Side-chain recognition between a minibinder and a HIT domain-containing protein

A site built largely from loops poses a mixed chemical problem, because exposed backbone groups, charges and nonpolar side chains all lie close together. On this target, a HIT domain-containing protein from the Terrabacteria group, the site combined adjacent aspartates, two histidines, an arginine and a lysine with several aromatic and aliphatic residues. Its partner was a 66-residue minibinder, examined as a series of variants. All structures and binding outcomes described here were computed, and none was measured.

Target sequence: MKPAAACFVCQKVRGEIAIPGGLIYRDELVQATHLFPNRQGLVYLGYLMIEPLRHAPELADLTVEEAQAIGLLMSRLSRALKEILKAEHVYAFVLGDDVPHLHLHLVARHRGAPQQYRGVHVTEWPEAPRGGKAEIITLTARLHAFLAR

Starting binder sequence: GDDAKEYLEEYYGIDPADLILLKEYNTDPSSPDHNVFILFNKKSKQYIKAKWADELNNFIIEMKDA

Predicted starting complex, target first:
Amino acid sequence: MKPAAACFVCQKVRGEIAIPGGLIYRDELVQATHLFPNRQGLVYLGYLMIEPLRHAPELADLTVEEAQAIGLLMSRLSRALKEILKAEHVYAFVLGDDVPHLHLHLVARHRGAPQQYRGVHVTEWPEAPRGGKAEIITLTARLHAFLAR
Amino acid sequence: GDDAKEYLEEYYGIDPADLILLKEYNTDPSSPDHNVFILFNKKSKQYIKAKWADELNNFIIEMKDA
């Protein structure tokens, strides 16, 4: 397992990057954050990332405990997204082409998403609810509070 | 250029005045190397490579001591 000087996720774990809205969740094994705003300062609201703290490259590299923690957090955050955002559905997928540190995409489908934008491309929906740093702060605080119940 | 400096300031707390843009690999969105910036931080004496990653909606930052 390589030290993470070039790893975006390890940099987040080590606190080297200012995370908009801060951590939604963190324990000894896993964390969750909101996706960062794009270069225009906007982002699809309810796009979360779930990551092991250890530099585990892929799903196959997770320990049993890490896999259990990720699965549980996926379920809890999916429920939170449905309650807080009234999401119709929640997508979960792994890509990993850019950084070899597992990051699971957990994405709320908001009400009204046209059929052509459903699936992993829901963020291409032009009228999707988007926000900047302030909206992320509000959403992450609500998600964090939901998980603390 | 300014995108990478603004990013480094906002998310890494690096003063843009300490950054020198050395190279920008093309602005052609169809190129696999588009949106790559090489900078030098004259305060920390580090070279910085910033590459945009669509999957992460973010720059991946590498820093290397000069």
């Amino acid at each position: 397992m390589k030290p993470a000087a070039a790893c975006f996720v390890c940099q987040k774990v080590r606190g080297e990057i200012a995370i908009p809205g801060g951590l939604i969740y963190r324990d000894e094994l896993v964390q969750a954050t909101h996706l960062f705003p794009n270069r225009q300062g906007l982002v699809y609201l309810g796009y979360l990332m779930i990551e092991p703290l250890r530099h585990a490259p892929e799903l196959a590299d997770l320990t049993v405990e890490e896999a259990q923690a990720i699965g549980l957090l996926m379920s809890r955050l999916s429920r939170a997204l449905k309650e807080i955002l009234k999401a119709e559905h929640v997508y979960a997928f792994v890509l990993g082409d850019d950084v070899p540190h597992l990051h699971l995409h957990l994405v709320a489908r908001h009400r009204g998403a046209p059929q052509q934008y459903r699936g992993v491309h829901v963020t291409e929906w032009p009228e999707a609810p988007r926000g900047g740093k302030a909206e992320i702060i509000t959403l992450t605080a609500r998600l964090h509070a939901f998980l603390a119940r | 250029g300014d995108d990478a400096k603004e990013y480094l300031e906002e998310y890494y707390g690096i003063d843009p005045a300490d950054l020198i843009l050395l190279k920008e690999y093309n602005t052609d969105p169809s190129s696999p190397d588009h949106n790559v910036f090489i900078l030098f931080n004259k305060k920390s004496k580090q070279y910085i490579k910033a590459k945009w990653a669509d999957e992460l909606n973010n720059f991946i930052i590498e820093m290397k001591d000069a």

In the starting model, the binder's first helix lay against the target's Ile17, Pro20 and Phe36. Its third and fourth strands and their connecting loop reached the target's Phe8 and the segments from Leu35 to Arg39 and from Leu95 to His103. Each trial mutated the best binder so far, called the baseline, and was judged against it.

The first trial placed D33I in a binder loop, and predicted binding was improved. Asp33 had made no persistent contact, and Ile33 only grazed the target's Arg39. That arginine, however, gained a hydrogen bond from the backbone of binder His34 and a contact with binder Phe59, while binder Glu55 lost its packing against target His103. The benefit may therefore have been indirect, arising from how the loop settled. D33I was carried forward.

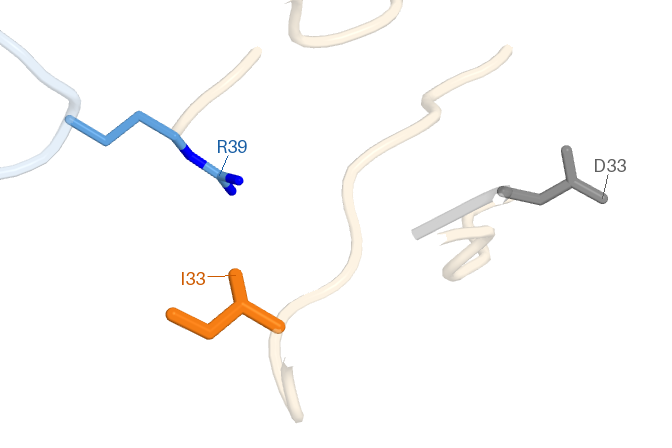
D33I is shown beside target Arg39, with the old binder laid onto the new pose, the old side chain in gray, the new one in orange and the target in blue. Here and below, any dashes link polar atoms that lie close in one sampled model; the text counts only contacts that most of the models share.

With E10W, in the first helix, predicted binding was greatly reduced. Glu10 had formed a salt bridge with the target's Lys133, whereas the tryptophan variant could not be placed reliably on the target. The bulky, neutral ring may have been hard to accommodate, but without a dependable model the cause remained uncertain. The baseline stood.

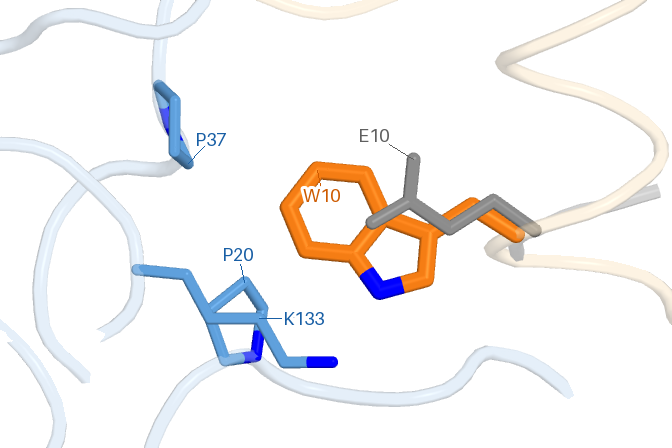
E10W is shown with target Pro20, Pro37 and Lys133.

The third trial, N57Q in the fourth strand, reduced predicted binding. Both amides touched the target's Leu35 and hydrogen-bonded to the backbone of its Phe36, but glutamine gave up the contact with target Asn38, and binder Phe59 parted from target Arg39. An extra methylene apparently allowed the same hydrogen bond at the price of a looser fit. Asn57 was retained.

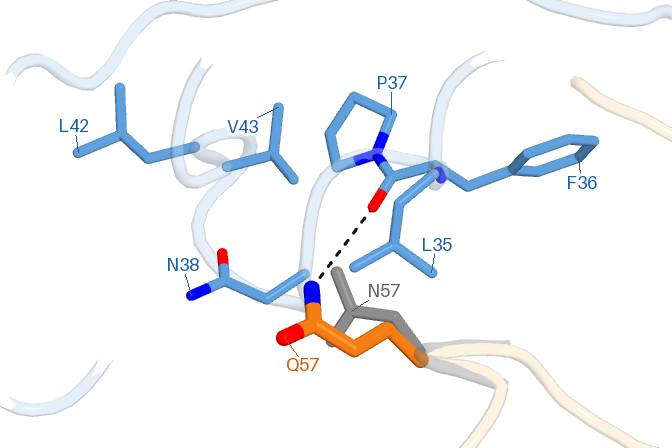
N57Q is shown with target Leu35 to Asn38, Leu42 and Val43.

When Y12F in the first helix was combined with E55R in the loop between the third and fourth strands, predicted binding was reduced. Phe12 lay against the target's Gln11 and Ile17 but lacked the hydroxyl that had bonded to Gln11. Glu55 had made hydrogen bonds to target His103, Asp98 and the backbone of Gly96 and Asp97; Arg55 kept only a contact with Leu95. Next door, binder Leu56 lost its hold on target Phe8, Val99 and His103. A positive charge might seem suited to the target's aspartates, but arginine cannot replace a carboxylate as a hydrogen-bond acceptor. That probably mattered, although the two mutations were not separated, and neither was kept.

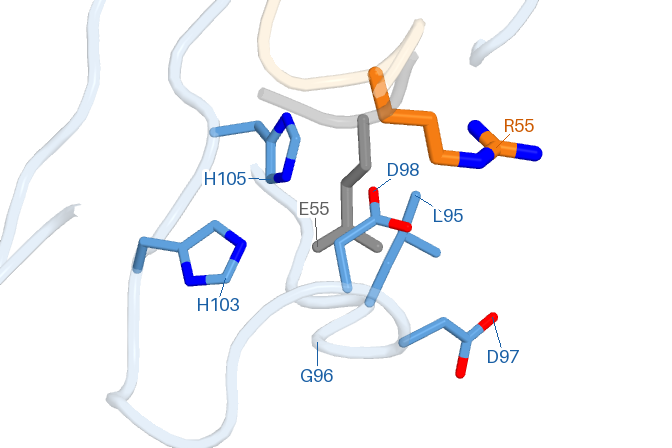
E55R is shown with target Leu95 to Asp98, His103 and His105.

The fifth trial paired L56R in the same loop with F59N in the fourth strand, and predicted binding was sharply reduced. Leu56 had nestled among the target's Phe8, Asp98, Val99 and His103, and Phe59 had rested against its Arg39. No trustworthy arrangement emerged for the variant. Polar groups are costly to strip of water and may have been poor substitutes for these nonpolar ones, but the loss could not be assigned to either mutation. Both were dropped.

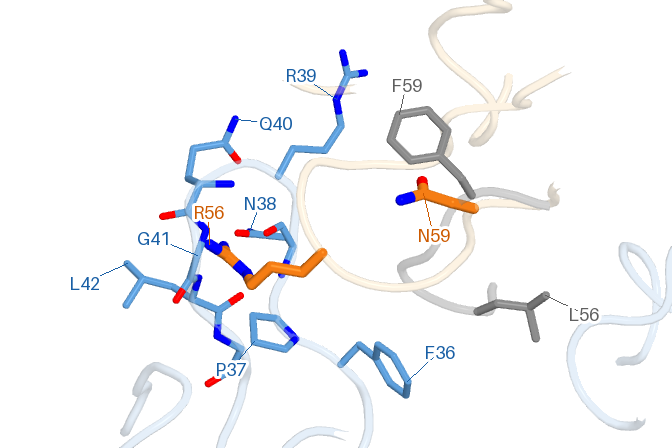
The L56R and F59N variant is laid onto the earlier design's pose, with target Phe36 to Val43 drawn.

Together, A53S in the third strand and I60L in the fourth improved predicted binding. Ala53 had simply touched the target's Asp98, whereas serine offered it a hydrogen bond. Leu60 preserved isoleucine's contacts with target Asp98 and Val99 and also reached Phe8. Nearby, binder Glu55 traded some contacts around target Gly96 and Asp98 for packing and a hydrogen bond with His105. A donor for the carboxylate and a differently branched hydrocarbon were both plausible contributors, and the pair entered the baseline.

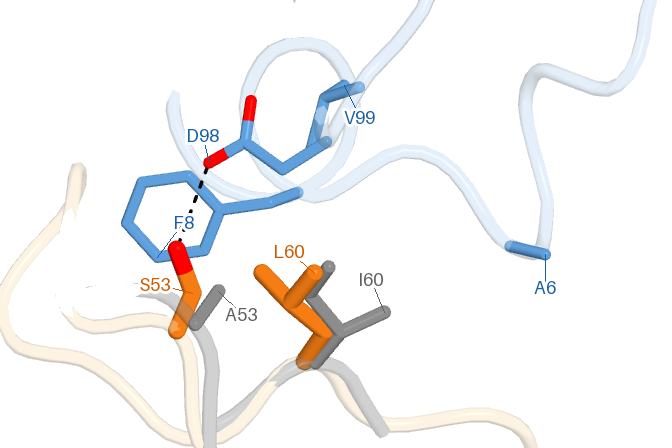
I60L and A53S are shown with target Ala6, Phe8, Asp98 and Val99.

In the seventh trial, W52Q in the third strand left predicted binding greatly reduced. Trp52 had lain against the target's Asn38 and Arg39, but glutamine scarcely reached the arginine. The hydrogen bonds from binder His34 to target Arg39 and from binder Glu55 to target His103 also disappeared. An indole offers arginine a broad, polarizable surface, which a flexible amide probably could not supply. The tryptophan stayed.

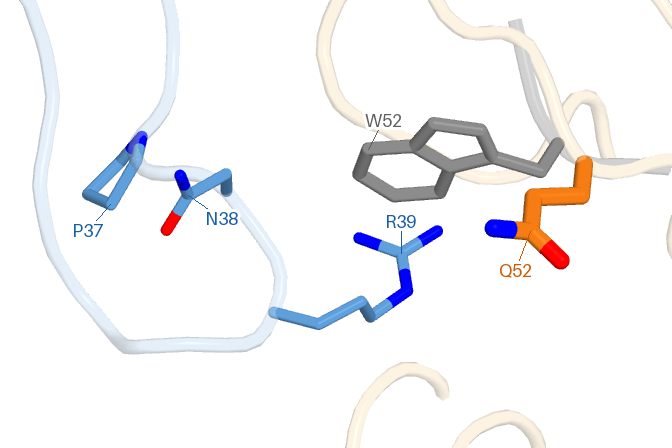
W52Q is shown with target Pro37, Asn38 and Arg39.

The loop mutation H34W was next combined with N57I in the fourth strand, and predicted binding was much reduced. Trp34 only brushed the target's Arg39, without the backbone hydrogen bond that His34 had made. Ile57 still touched target Asn38 but lost Leu35, Pro37 and the bond to the Phe36 backbone, which a hydrocarbon side chain cannot form. Both mutations loosened contact with the same target loop, so either could have been responsible, and neither was adopted.

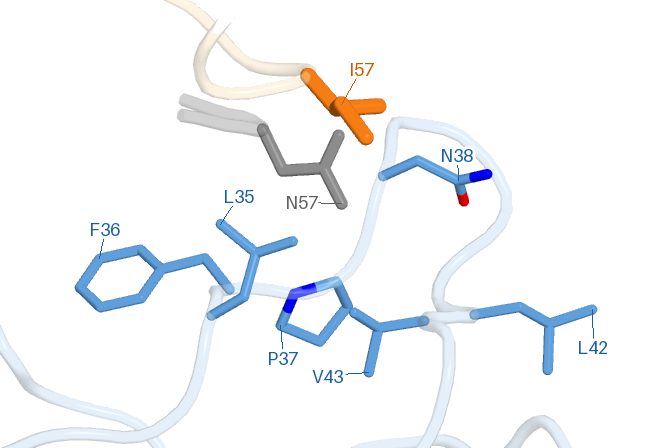
N57I is shown with target Leu35 to Asn38, Leu42 and Val43.

Shortening the binder's loop glutamate by E55D reduced predicted binding. Glu55 had touched the target's Leu95 and hydrogen-bonded to its Gly96 backbone, His103 and His105. Asp55 lost all of these while remaining near the negative charge of target Asp98. The shorter acid seemed to suffer the repulsion without reaching the compensating donors. New contacts from binder Tyr7 to target Pro37, Asn38 and Arg39 did not make up the difference, and Glu55 remained.

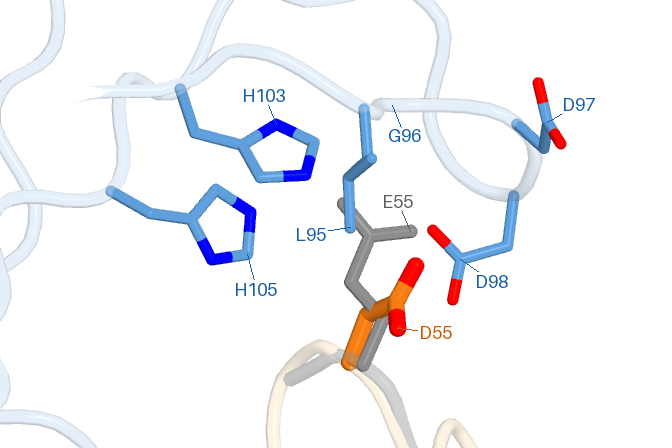
E55D is shown with target Leu95 to Asp98, His103 and His105.

The tenth trial introduced Y11R in the first helix; predicted binding was reduced. Arginine preserved the backbone-to-backbone hydrogen bond with the target's Ala18 and the contact with its Phe36, but touched Ile17 in place of Pro20. Binder Glu10 also lost its salt bridge, and binder Ile61 its backbone bond to target Gln11. An aromatic ring of tyrosine's size probably suited this nonpolar patch better than a charged chain, and the baseline kept it.

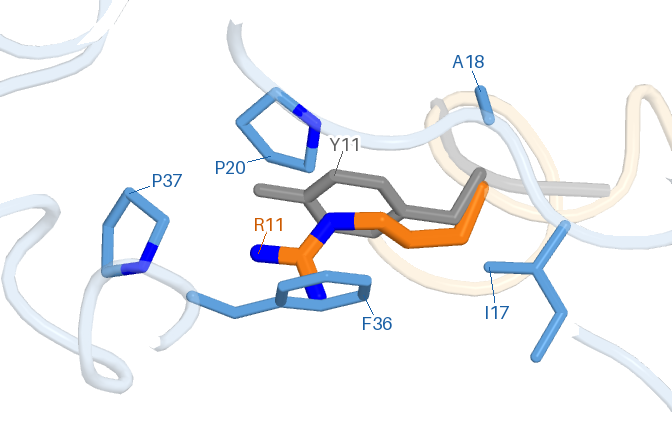
Y11R is shown with target Ile17, Ala18, Pro20, Phe36 and Pro37.

With L60R in the fourth strand, predicted binding was reduced. Arg60 stayed against the target's Asp98 and Val99 and added a hydrogen bond to the Asp98 backbone. However, it lost leucine's contact with target Phe8, and binder Glu55 shifted away from target His105. The added polar contact apparently did not repay these losses, so Leu60 was kept.

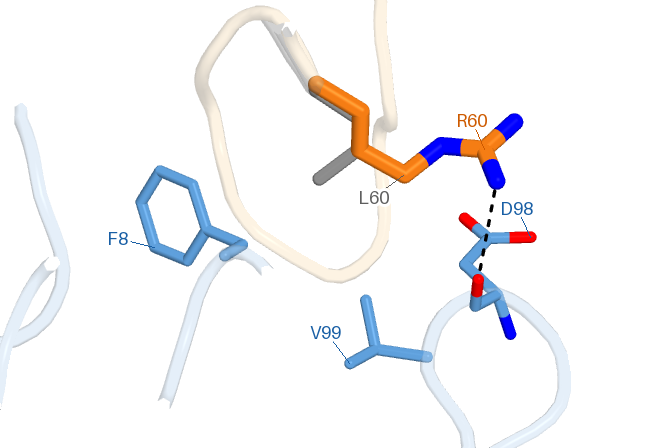
L60R is shown with target Phe8, Asp98 and Val99.

The twelfth trial, N58A in the fourth strand, improved predicted binding. Asn58 had touched the target's Phe8 and Phe36, while alanine touched only Phe8. Binder Asn57 now lay against target Phe36 and binder Tyr11 against target Ile17, although the salt bridge from binder Glu10 was lost. Removing an amide from aromatic surroundings may have lowered the cost of shedding water and let neighboring residues settle closer. N58A joined the baseline.

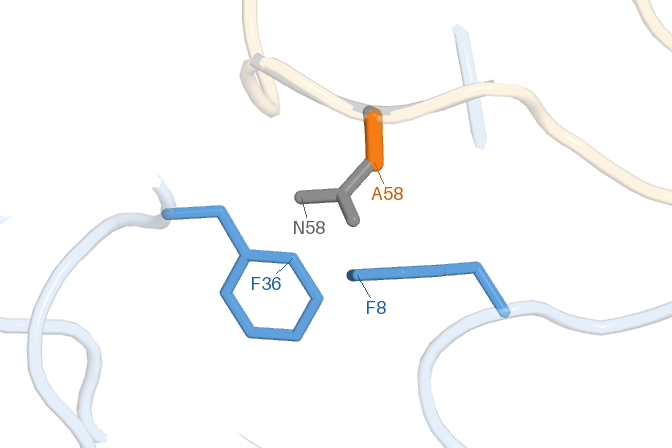
N58A is shown with target Phe8 and Phe36.

Enlarging a ring in the first helix by Y11W reduced predicted binding. Tryptophan kept tyrosine's contacts with the target's Ile17, Pro20 and Phe36 and the backbone bond to Ala18. It also spread onto target Ala18 and Lys133, and the salt bridge from binder Glu10 returned. These richer contacts did not explain the result. Tyr11 remained.

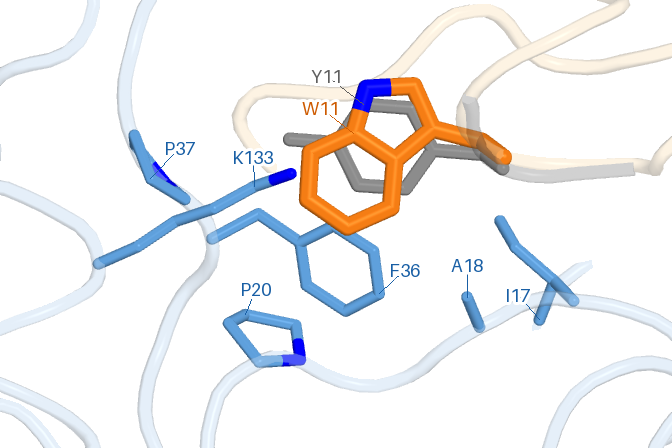
Y11W is shown with target Ile17, Ala18, Pro20, Phe36, Pro37 and Lys133.

After Y12I, at the next helical position, predicted binding was essentially unchanged. Isoleucine maintained the contact with the target's Ile17 but lost tyrosine's packing and hydrogen bond with its Gln11. Elsewhere, binder Glu10 regained its salt bridge and binder Leu60 drew away from target Asp98. The tyrosine's hydrogen bond appeared to be worth little or to be readily offset. The baseline was not replaced.

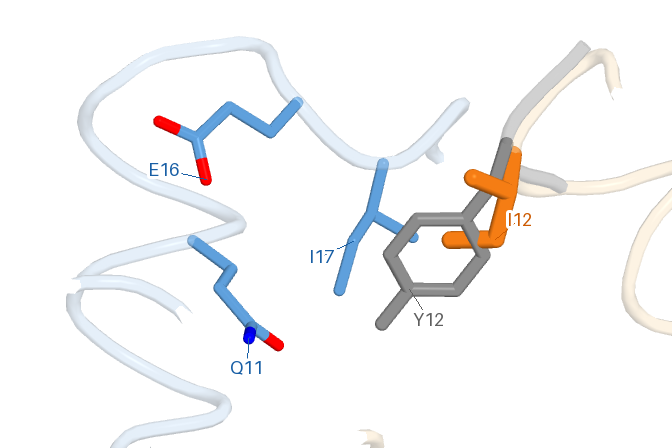
Y12I is shown with target Gln11, Glu16 and Ile17.

The fifteenth trial joined Y11A in the first helix to the loop mutation E55L, and predicted binding was greatly reduced. Ala11 held the backbone bond to the target's Ala18 but no longer reached its Ile17, Pro20 or Phe36. Leu55 still touched target Leu95 and His105 and removed the like-charge pairing with Asp98, yet forfeited all of glutamate's hydrogen bonds. Losses in both regions probably contributed, in unknown shares, and both mutations were set aside.

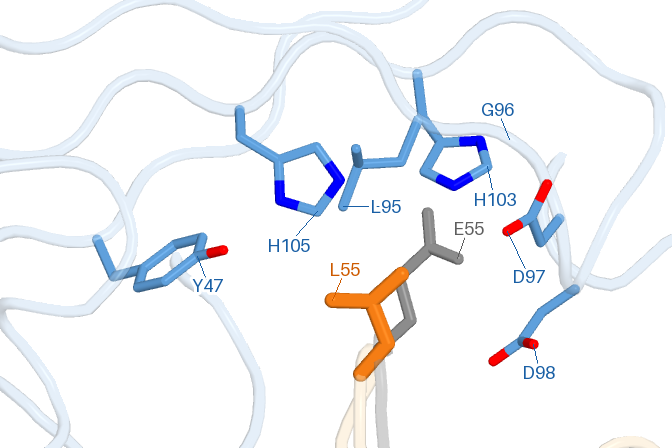
E55L is shown with target Tyr47, Leu95 to Asp98, His103 and His105.

Combining the loop mutation I33A with E62T in the fourth strand left predicted binding about the same. Ala33, like isoleucine, made only glancing contact with the target's Arg39. Thr62 sat more fully against target Ala6 than glutamate had, while binder Leu60 lost contact with target Asp98. Unless the mutations offset each other, the earlier gain at position 33 may have owed more to removing aspartate than to adding bulk. The baseline stood.

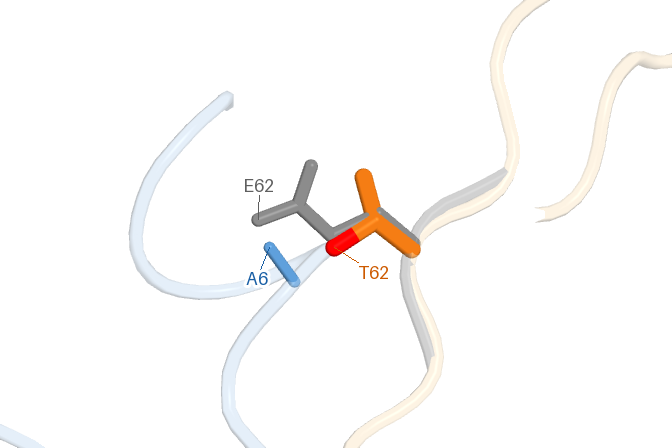
E62T is shown with target Ala6.

The best design overall was thus that of the twelfth trial, carrying D33I, A53S, N58A and I60L. Its predicted binding was greatly improved over the start, and its interface was modelled with confidence.

Final binder sequence: GDDAKEYLEEYYGIDPADLILLKEYNTDPSSPIHNVFILFNKKSKQYIKAKWSDELNAFLIEMKDA

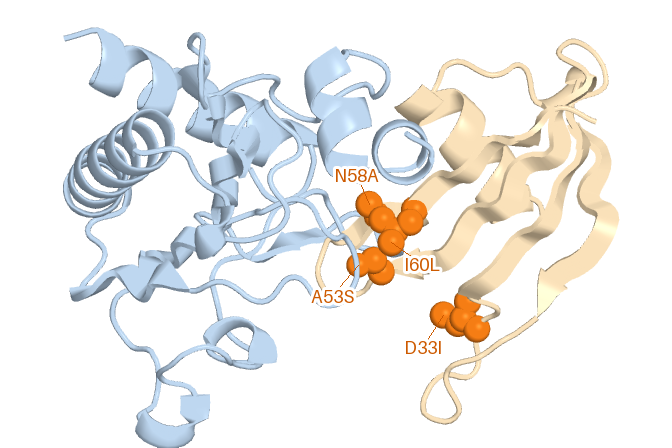
The whole final complex is shown with the target in pale blue, the binder in pale orange and the side chains that differ from the start as orange spheres.

The predictions favored an interface centered on binder positions 52 to 60. They called for a broad ring, Trp52, against the target's Asn38 and Arg39, and a short amide, Asn57, bonded to its Phe36 backbone. At position 55 they preferred glutamate, apparently long enough to reach the target's histidines and Gly96 backbone despite the nearby aspartates. Around target Phe8 and Val99, the favored binder residues were nonpolar: Leu56, a small Ala58 and Leu60. Binder Ser53 supplied a donor to target Asp98, although it, like Leu56, was tested only in a pair. In the binder's first helix, tyrosine was preferred at position 11, against target Ile17, Pro20 and Phe36, while binder positions 12 and 62 appeared more tolerant, as did 33 between small and large nonpolar residues.

The predictions disfavored tryptophan at binder positions 10 and 11, arginine at 11 and 60, loss of the ring at 52, and every variant that replaced Glu55 or Asn57. At this site, side-chain reach and hydrogen-bonding ability seemed better guides to predicted binding than opposite charge or added bulk.